Biochemist: The chemical problem is a helical surface that mixes nonpolar patches with hydroxyls and charges, so a binder has to cover the former while finding partners for the latter. The target is the HTH-type transcriptional regulator MgrA from Planctomycetia, possibly just one domain of it.

Target sequence: MTFEDSIPMRLRRAYLAIHRVAQAHFASFDVTADQFVLLSLLAEEDGVTQSQLGDRMASDGNTVTAMLKLLEQRDYIRRKRCKIDGRARRVHLTASGRRLSTKLSRSTETLRSSIENAVSPSDRKHFHASLDSIIDVVTPKDNEK

Starting 83-residue minibinder: MSFRELAREYRRTGSGALREELYRRMVEELRRIIREGENHPPWIVEEARRLLEEAEEEGVDPVLDSFLALLAVLAFLAEERRQ

Backbone model:
Amino acid sequence: MTFEDSIPMRLRRAYLAIHRVAQAHFASFDVTADQFVLLSLLAEEDGVTQSQLGDRMASDGNTVTAMLKLLEQRDYIRRKRCKIDGRARRVHLTASGRRLSTKLSRSTETLRSSIENAVSPSDRKHFHASLDSIIDVVTPKDNEK
Amino acid sequence: MSFRELAREYRRTGSGALREELYRRMVEELRRIIREGENHPPWIVEEARRLLEEAEEEGVDPVLDSFLALLAVLAFLAEERRQ
């Protein structure tokens, strides 16, 4: 097996191919692919902390903070201090942000379906499990990070 | 003048003449993509069909952003093939 055939390289190529196409697509909506991911996660579960959002995006805290600042300036999200933990801020979609998230999601439906269908239905469950196993190998086991 | 330049001017002015020109160019391009579908990834052809149907039913306005995105993806893929 060559280095280029290794699992890390195959994951890199697949991710970057998808990311670059997505970035070209979302540029016409004046958002980045990562901003789309952020808005989509909030559309699924609103009011999460910045730390939770960073974890779900697999992104560092500085990158998430920069994205939230830009999205807040455009009135797509709102940050509120957590009543229980004054250090934590919870992130909410505005009405405008939810409308944008819906528009973006609809615009990508054909591409997303094509990617999902690239893996046969009978292989999908095992494919997801394999990706999770790879993540587990390199991820600390502490849930409070 | 490119489609993107016309779309920018249309968004600035709201001109009905520009809307009709954008519609004509959009429909022509979408039909060309579908007709030459073997030269494109299947999902591109599927998206072109979806946009064409919506444009013919609702006009250019509701599909303009998605069509611009489709053109951007096509340009990106064409550049990738040249490398």
């Amino acid at each position: 097996m060559t280095f280029e055939d290794s699992i890390p390289m195959r994951l890199r190529r697949a991710y970057l191919a998808i990311h670059r196409v997505a970035q070209a697509h979302f540029a016409s909506f004046d958002v980045t692919a990562d901003q789309f991911v952020l808005l989509s996660l909030l559309a699924e579960e609103d009011g999460v902390t910045q730390s939770q959002l960073g974890d779900r995006m697999a992104s560092d805290g500085n990158t998430v903070t920069a994205m939230l600042k830009l999205l807040e300036q455009r009135d797509y999200i709102r940050r509120k201090r957590c009543k229980i933990d004054g250090r934590a801020r919870r992130v909410h979609l505005t009405a405008s942000g939810r409308r944008l998230s819906t528009k973006l999601s609809r615009s990508t439906e054909t591409l997303r379906s094509s990617i999902e269908n690239a893996v046969s239905p009978s292989d999908r469950k095992h494919f997801h499990a394999s990706l999770d196993s790879i993540i587990d190998v390199v991820t600390p086991k502490d849930n409070e990070k | 003048m490119s489609f993107r330049e016309l779309a920018r001017e249309y968004r600035r002015t709201g001109s009905g003449a520009l809307r009709e020109e954008l519609y004509r160019r959009m429909v022509e391009e979408l039909r060309r993509i579908i007709r030459e579908g073997e030269n494109h990834p299947p999902w591109i052809v599927e998206e072109a069909r979806r946009l064409l149907e919506e444009a013919e039913e609702e006009g250019v306005d509701p599909v303009l952003d998605s069509f611009l995105a489709l053109l951007a993806v096509l340009a990106f893929l064409a550049e990738e093939r040249r490398q």

Structural biologist: Nothing here is measured in a lab: structures and outcomes alike are computed predictions. The binder's helix 3 faces the target around T110, while helix 4 runs along the target's R20 to F29 and reaches K103. Each variant is compared with the parent sequence, meaning the best design so far.

Biochemist: The binder's L68 and A69 both make backbone hydrogen bonds to the target's S28, and A69 rests against its H25. How does L68R+A69L change affinity?

Structural biologist: It is predicted to lower it sharply. No reliable bound arrangement emerges. Leucine may be too bulky so close to the target helix, but the arginine could also be responsible.

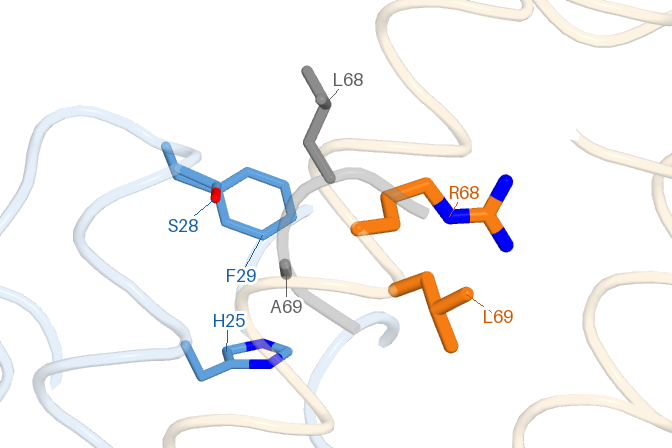
L68R+A69L overlaid on the parent's pose near the target's H25, S28 and F29, with old side chains gray, new ones orange and target residues blue. In every panel, a dashed line is a polar contact in that particular model; the description keeps to bonds found in a majority of the models.

Biochemist: D65 lies against the target's F29 and K103, forming a salt bridge with the lysine. Could D65K weaken the interaction?

Structural biologist: Yes, it is expected to weaken it greatly, and the binder has no clear placement. Trading an opposite charge for a like one beside K103 plausibly hurts, at least in this parent sequence.

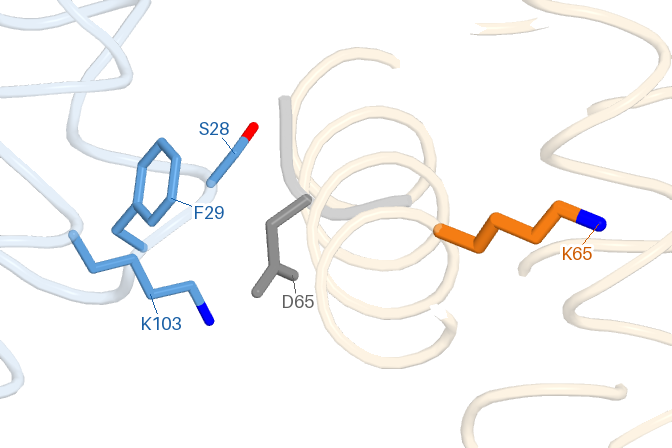
D65K overlaid on the parent's pose, with the target's S28, F29 and K103.

Biochemist: R50 grazes the target's T110, S66 brushes its F29 and S107, and V73 sits on its V21 and H25. If the parent sequence acquires R50H+S66I+V73F, which way does binding move?

Structural biologist: Far downward, as modelled, with no dependable complex. Phenylalanine might overfill the space valine occupies, though the three replacements cannot be separated.

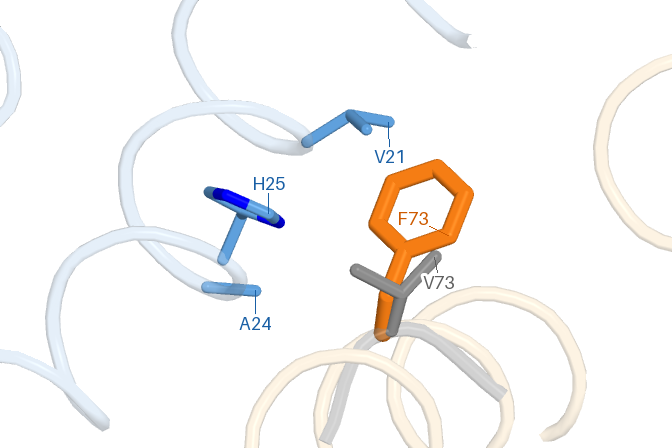
V73F overlaid on the parent's pose, with the target's V21, A24 and H25.

Biochemist: Back to L68 and its backbone hydrogen bond to the target's S28. Is L68V bad news for binding?

Structural biologist: Neither good nor bad, by prediction. Valine only skims S28, so the leucine side chain seems to contribute little. The parent sequence stays.

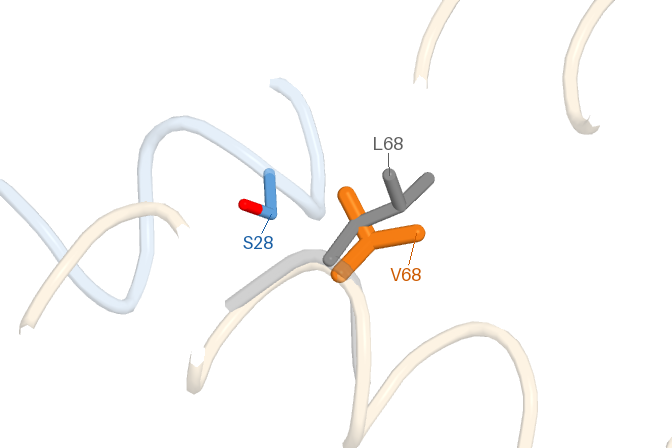
L68V beside the target's S28.

Biochemist: V27, in the binder's helix 2, has no regular contact with the target. Is V27I likely to make the binder stickier?

Structural biologist: No, predicted binding is unchanged, and the replacement is not kept. Isoleucine also stays clear of the target, so its extra carbon adds nothing to the interface.

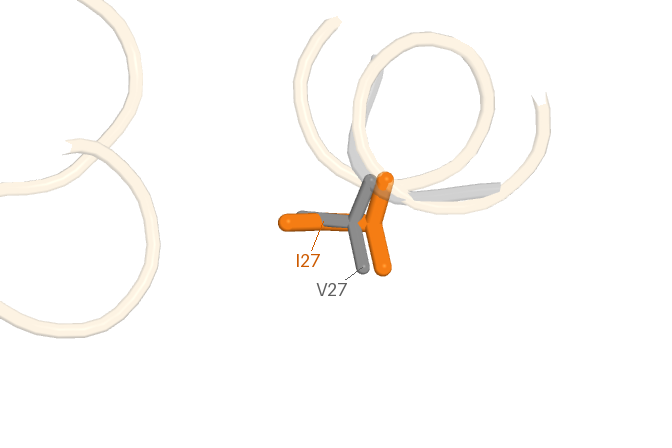
V27I, with no target residue near enough to draw.

Biochemist: E47 lies against the target's T110 and hydrogen bonds to it, while D65 pairs with its K103. Could E47Q+D65A boost binding?

Structural biologist: No, it is predicted to reduce binding severely, leaving no trustworthy pose. Glutamine can still hydrogen bond, whereas alanine cannot form a salt bridge, so I suspect D65A more, without proof.

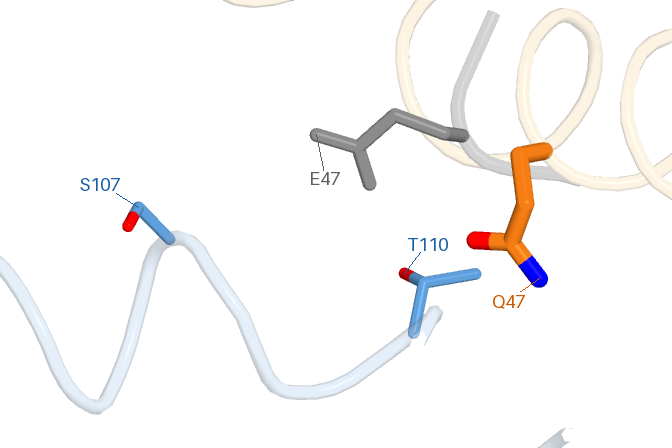
E47Q overlaid on the parent's pose, with the target's S107 and T110.

Biochemist: A72 makes only glancing contact with the target's A24 and S28. How does A72I change affinity?

Structural biologist: It lowers the computed affinity. Isoleucine packs against both residues, but the backbone hydrogen bond from the binder's L68 to S28 disappears. The branched side chain may wedge the helices apart, so added contact need not mean a better fit.

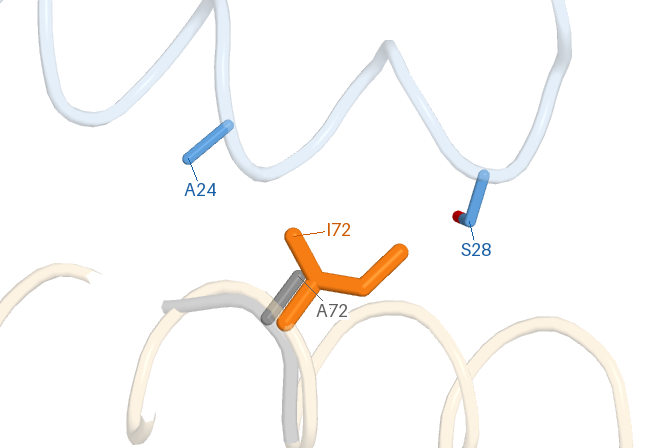
A72I with the target's A24 and S28.

Biochemist: R50 just reaches the target's T110. Could R50D weaken the interaction?

Structural biologist: Yes, it is expected to weaken it drastically, and no convincing complex forms. So light a contact does not explain that. Perhaps an acid is unwelcome near the target's E109 and the binder's own E46 and E47.

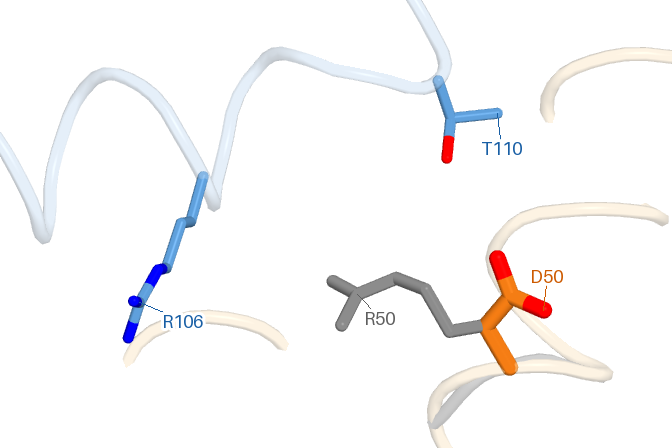
R50D overlaid on the parent's pose, with the target's R106 and T110.

Biochemist: Take R50 at the edge of the target's T110, A69 against its H25 and S28, and A72 near its A24. With R50K+A69F+A72Q, which direction does binding go?

Structural biologist: Steeply downward, by prediction, and the placement is uncertain. This is another setback involving a large residue at binder position 69, which suggests crowding without isolating it.

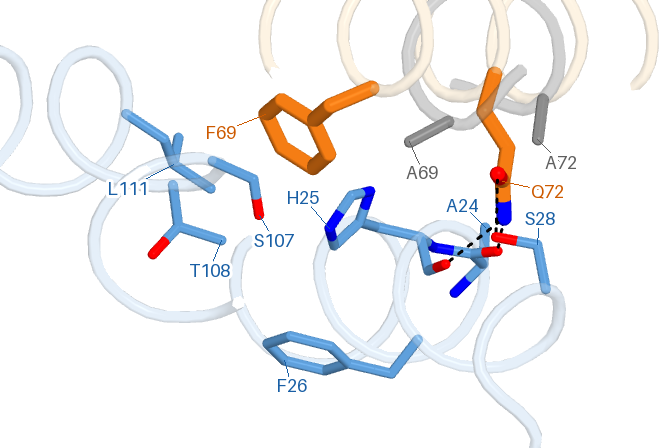
A69F and A72Q with target residues including A24, H25, S28 and L111.

Biochemist: F76 covers the target's R20, V21 and A24. Is F76W bad news for binding?

Structural biologist: Yes, it is predicted to be. Tryptophan touches the same three residues, so the contacts alone give no reason. Its larger ring may be harder to accommodate.

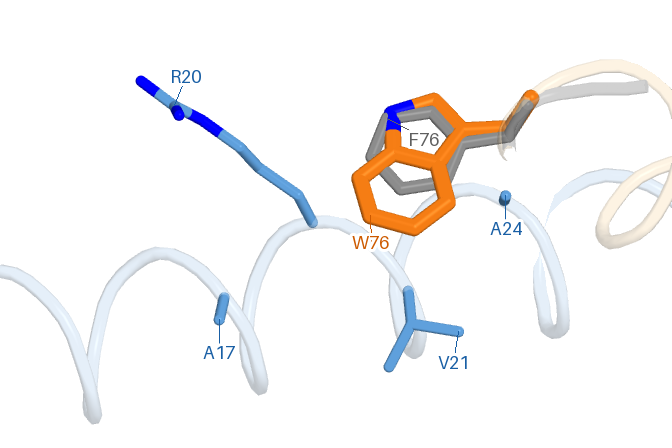
F76W with the target's A17, R20, V21 and A24.

Biochemist: Staying with that phenylalanine over the target's R20, V21 and A24, is F76V likely to make the binder stickier?

Structural biologist: Yes, it is modelled as stickier, and this variant becomes the parent sequence. Valine itself packs only against A24, but the binder's A72 now settles onto A24 too, and its E80 gains a salt bridge with the target's R20. A smaller side chain apparently lets helix 4 seat better, which also fits the tryptophan result.

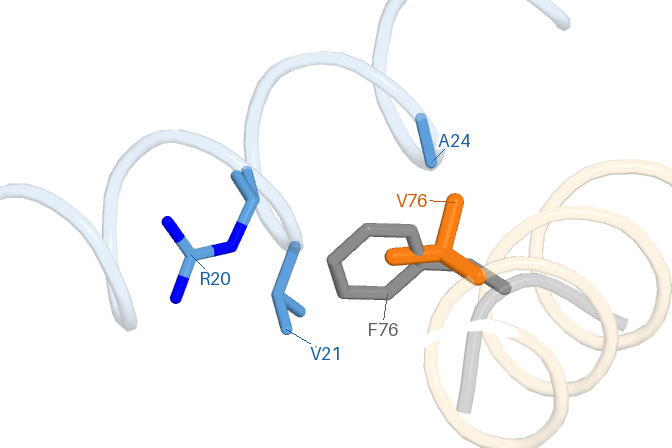
F76V with the target's R20, V21 and A24.

Biochemist: S66 skims the target's F29 and S107, A69 meets its H25 and S28, and E80 pairs with its R20. Could S66N+A69V+E80A boost binding?

Structural biologist: No, predicted binding falls a great deal, with no credible docking. The variant removes the R20 partner and enlarges two small residues, and any of these could contribute.

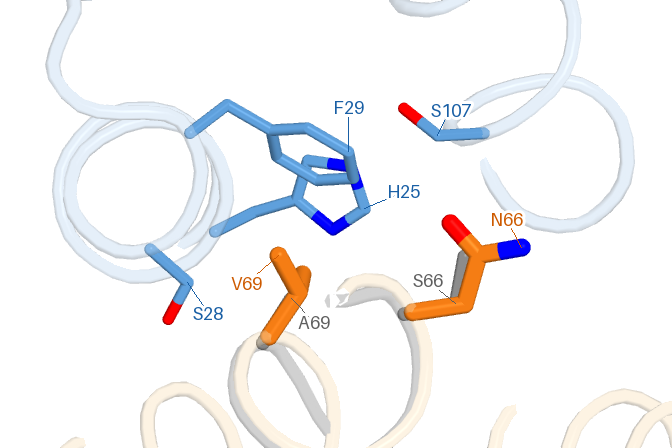
S66N and A69V overlaid on the parent's pose, with the target's H25, S28, F29 and S107.

Biochemist: D65 still touches the target's F29 and pairs with its K103, and S66 lightly meets its F29 and S107. How does D65K+S66T change affinity?

Structural biologist: It is expected to lower it sharply, and the binder finds no settled position. The charge reversal is the likelier culprit, given its earlier showing alone, though threonine is not tested separately.

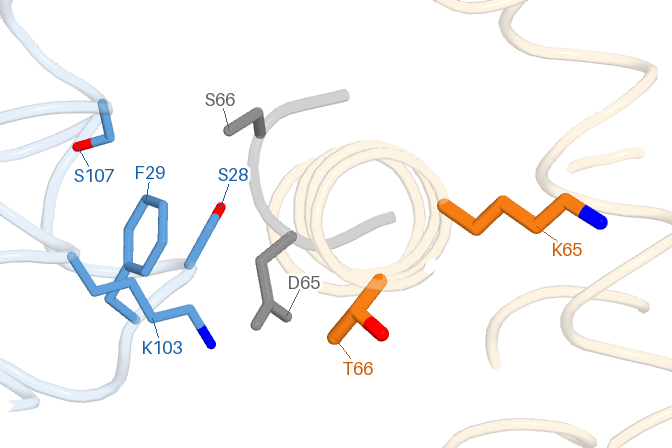
D65K+S66T overlaid on the parent's pose, with the target's S28, F29, K103 and S107.

Biochemist: The binder's E28, in helix 2, makes no lasting target contact, while D65 has the target's F29 and K103. Could E28A+D65K weaken the interaction?

Structural biologist: Unlikely; it is predicted to stay similar, so the parent sequence stands. K65 rests on F29 despite the like charge of K103 close by. The contacts do not explain why lysine is tolerated here. The K103 salt bridge is evidently not indispensable, and the cost of reversing it seems to depend on the rest of the sequence.

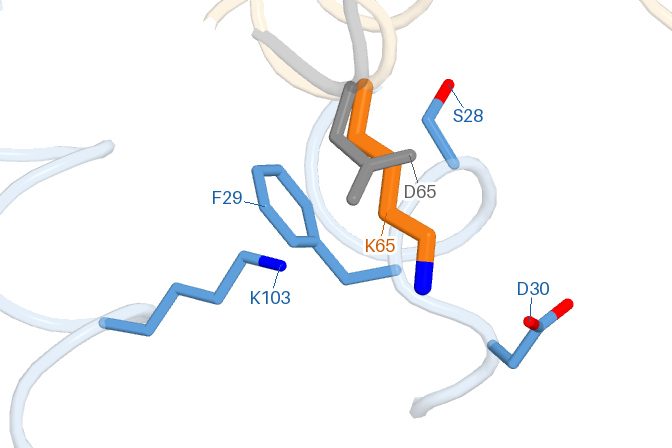
D65K with the target's S28, F29, D30 and K103.

Biochemist: A69 touches the target's H25 and bonds through the backbone to its S28, and A72 packs against its A24. If the parent sequence acquires A69G+A72N, where does binding move?

Structural biologist: Upward, as computed, and both replacements carry forward. G69 gives up the H25 contact but keeps the S28 bond. N72 lies against A24 and hydrogen bonds to its backbone, and the binder's D65 gains a backbone hydrogen bond to S28. Glycine may allow a closer approach while the amide finds a polar partner that isoleucine could not use, but the credit belongs to the pair.

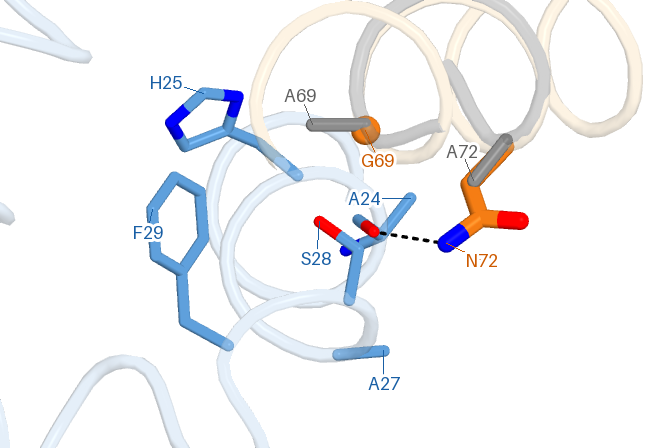
A69G+A72N with the target's A24, H25, A27, S28 and F29.

Biochemist: D65 now engages the target's S28, F29 and K103, while S66 grazes its F29 and S107, and L68 its S28. Is D65E+S66R+L68A bad news for binding?

Structural biologist: Neither good nor bad, as modelled, so it is not adopted. E65 preserves the aspartate's contacts, R66 lies against S107, and A68 still skims S28. The binder's R50 also gains a hydrogen bond to the target's T110. Either acid seems workable at 65, and the added contacts bring no net gain.

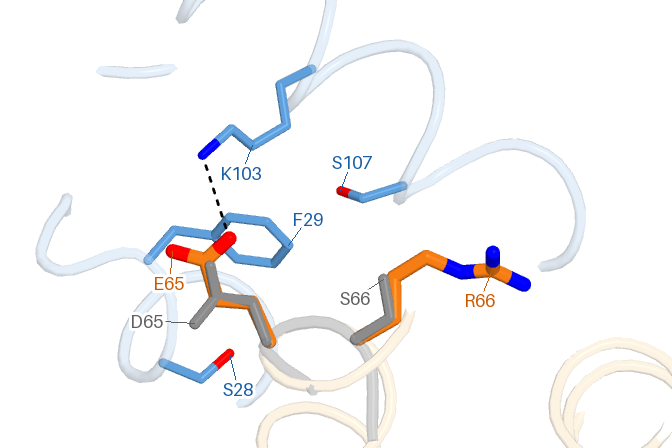
D65E and S66R with the target's S28, F29, K103 and S107.

Biochemist: I44, in helix 3, has no steady hold on the target, E47 packs and hydrogen bonds with its T110, and S66 brushes its F29 and S107. Is I44V+E47Q+S66T likely to make the binder stickier?

Structural biologist: Yes, it is predicted to be stickier, and this is the new parent sequence. Q47 keeps the T110 contacts and adds a hydrogen bond to the backbone of the target's S107, plausibly because an amide can donate where a carboxylate only accepts. T66 packs against S107, the binder's R50 forms a salt bridge with the target's E109, and V44 stays off the interface. No single replacement is isolated, but E47Q and S66T both appeared in earlier setbacks, which strengthens the suspicion on position 65 there.

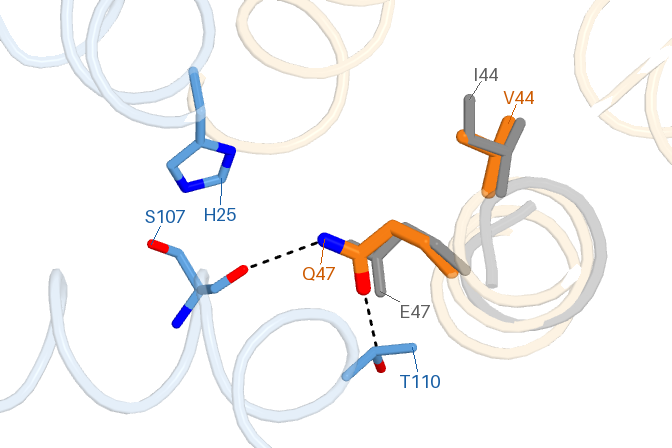
I44V and E47Q with the target's H25, S107 and T110.

Biochemist: V27 still has no consistent target contact. Could V27I boost binding in this parent sequence?

Structural biologist: No, binding is expected to stay level. Isoleucine again remains away from the target, and valine is retained.

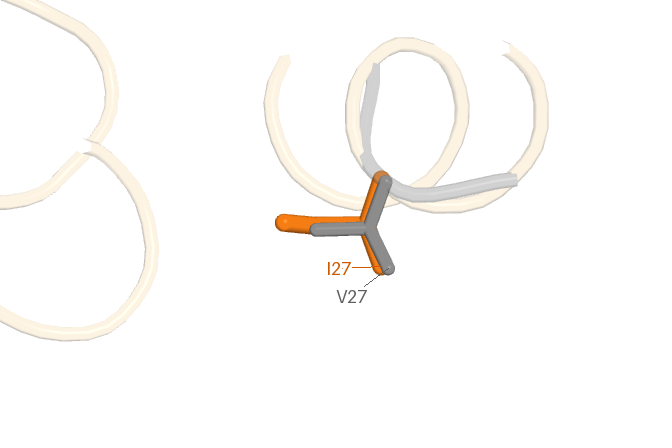
V27I, with no target residue within drawing range.

Biochemist: V60 sits in a binder loop, without a stable target contact. How does V60L change affinity?

Structural biologist: It leaves the predicted affinity about the same. Leucine does not engage the target either, so the parent sequence stays.

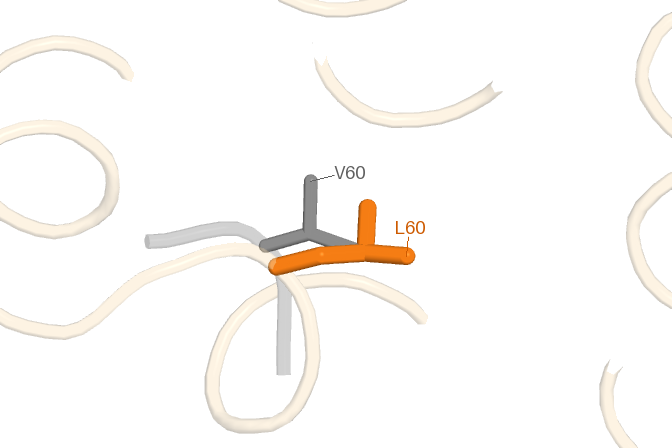
V60L, with no target residue close enough to show.

Biochemist: Which design comes out best overall?

Structural biologist: The one carrying I44V+E47Q+S66T+A69G+A72N+F76V. It is predicted to bind far better than the start, with a confidently modelled interface.

Final sequence: MSFRELAREYRRTGSGALREELYRRMVEELRRIIREGENHPPWVVEQARRLLEEAEEEGVDPVLDTFLGLLNVLAVLAEERRQ

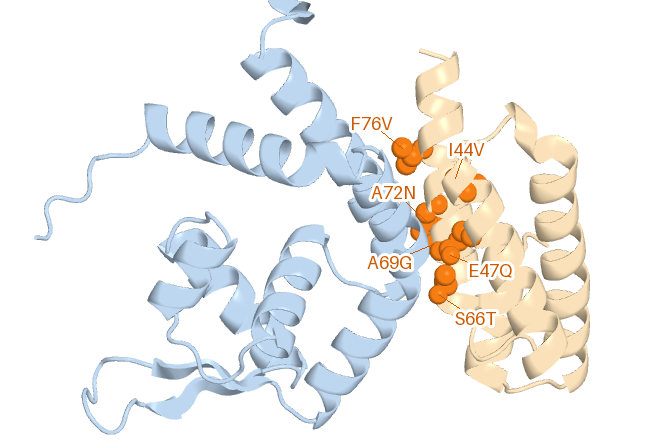
The whole final complex, with the target pale blue, the binder pale orange and side chains that differ from the start as orange spheres.

Biochemist: So what does this target want from a binder?

Structural biologist: The predictions favor a close-fitting helix 4 with compact side chains. That means valine at 73 against the target's V21 and H25, valine at 76 against its R20 and A24, and glycine at 69 together with asparagine at 72, bonding to its S28 and A24. Acids at 65 and 80 flank this stretch, pairing with the target's K103 and R20, and threonine at 66 meets its S107.

On helix 3, the favored design has W43 covering the target's V21, L111 and S114, and E46 against its T110, though neither binder residue is varied. Glutamine at 47 hydrogen bonds to the target's S107 and T110, and arginine at 50 reaches its E109 and T110.

The predictions argue against aromatic bulk at binder position 76, isoleucine at 72 and aspartate at 50. Larger residues at 69 or 73 are suspect, although they appear only in combinations, and losing the acid at 65 is usually costly, with one unexplained exception. Conservative replacements at 27, 60 and 68 are expected to make little difference.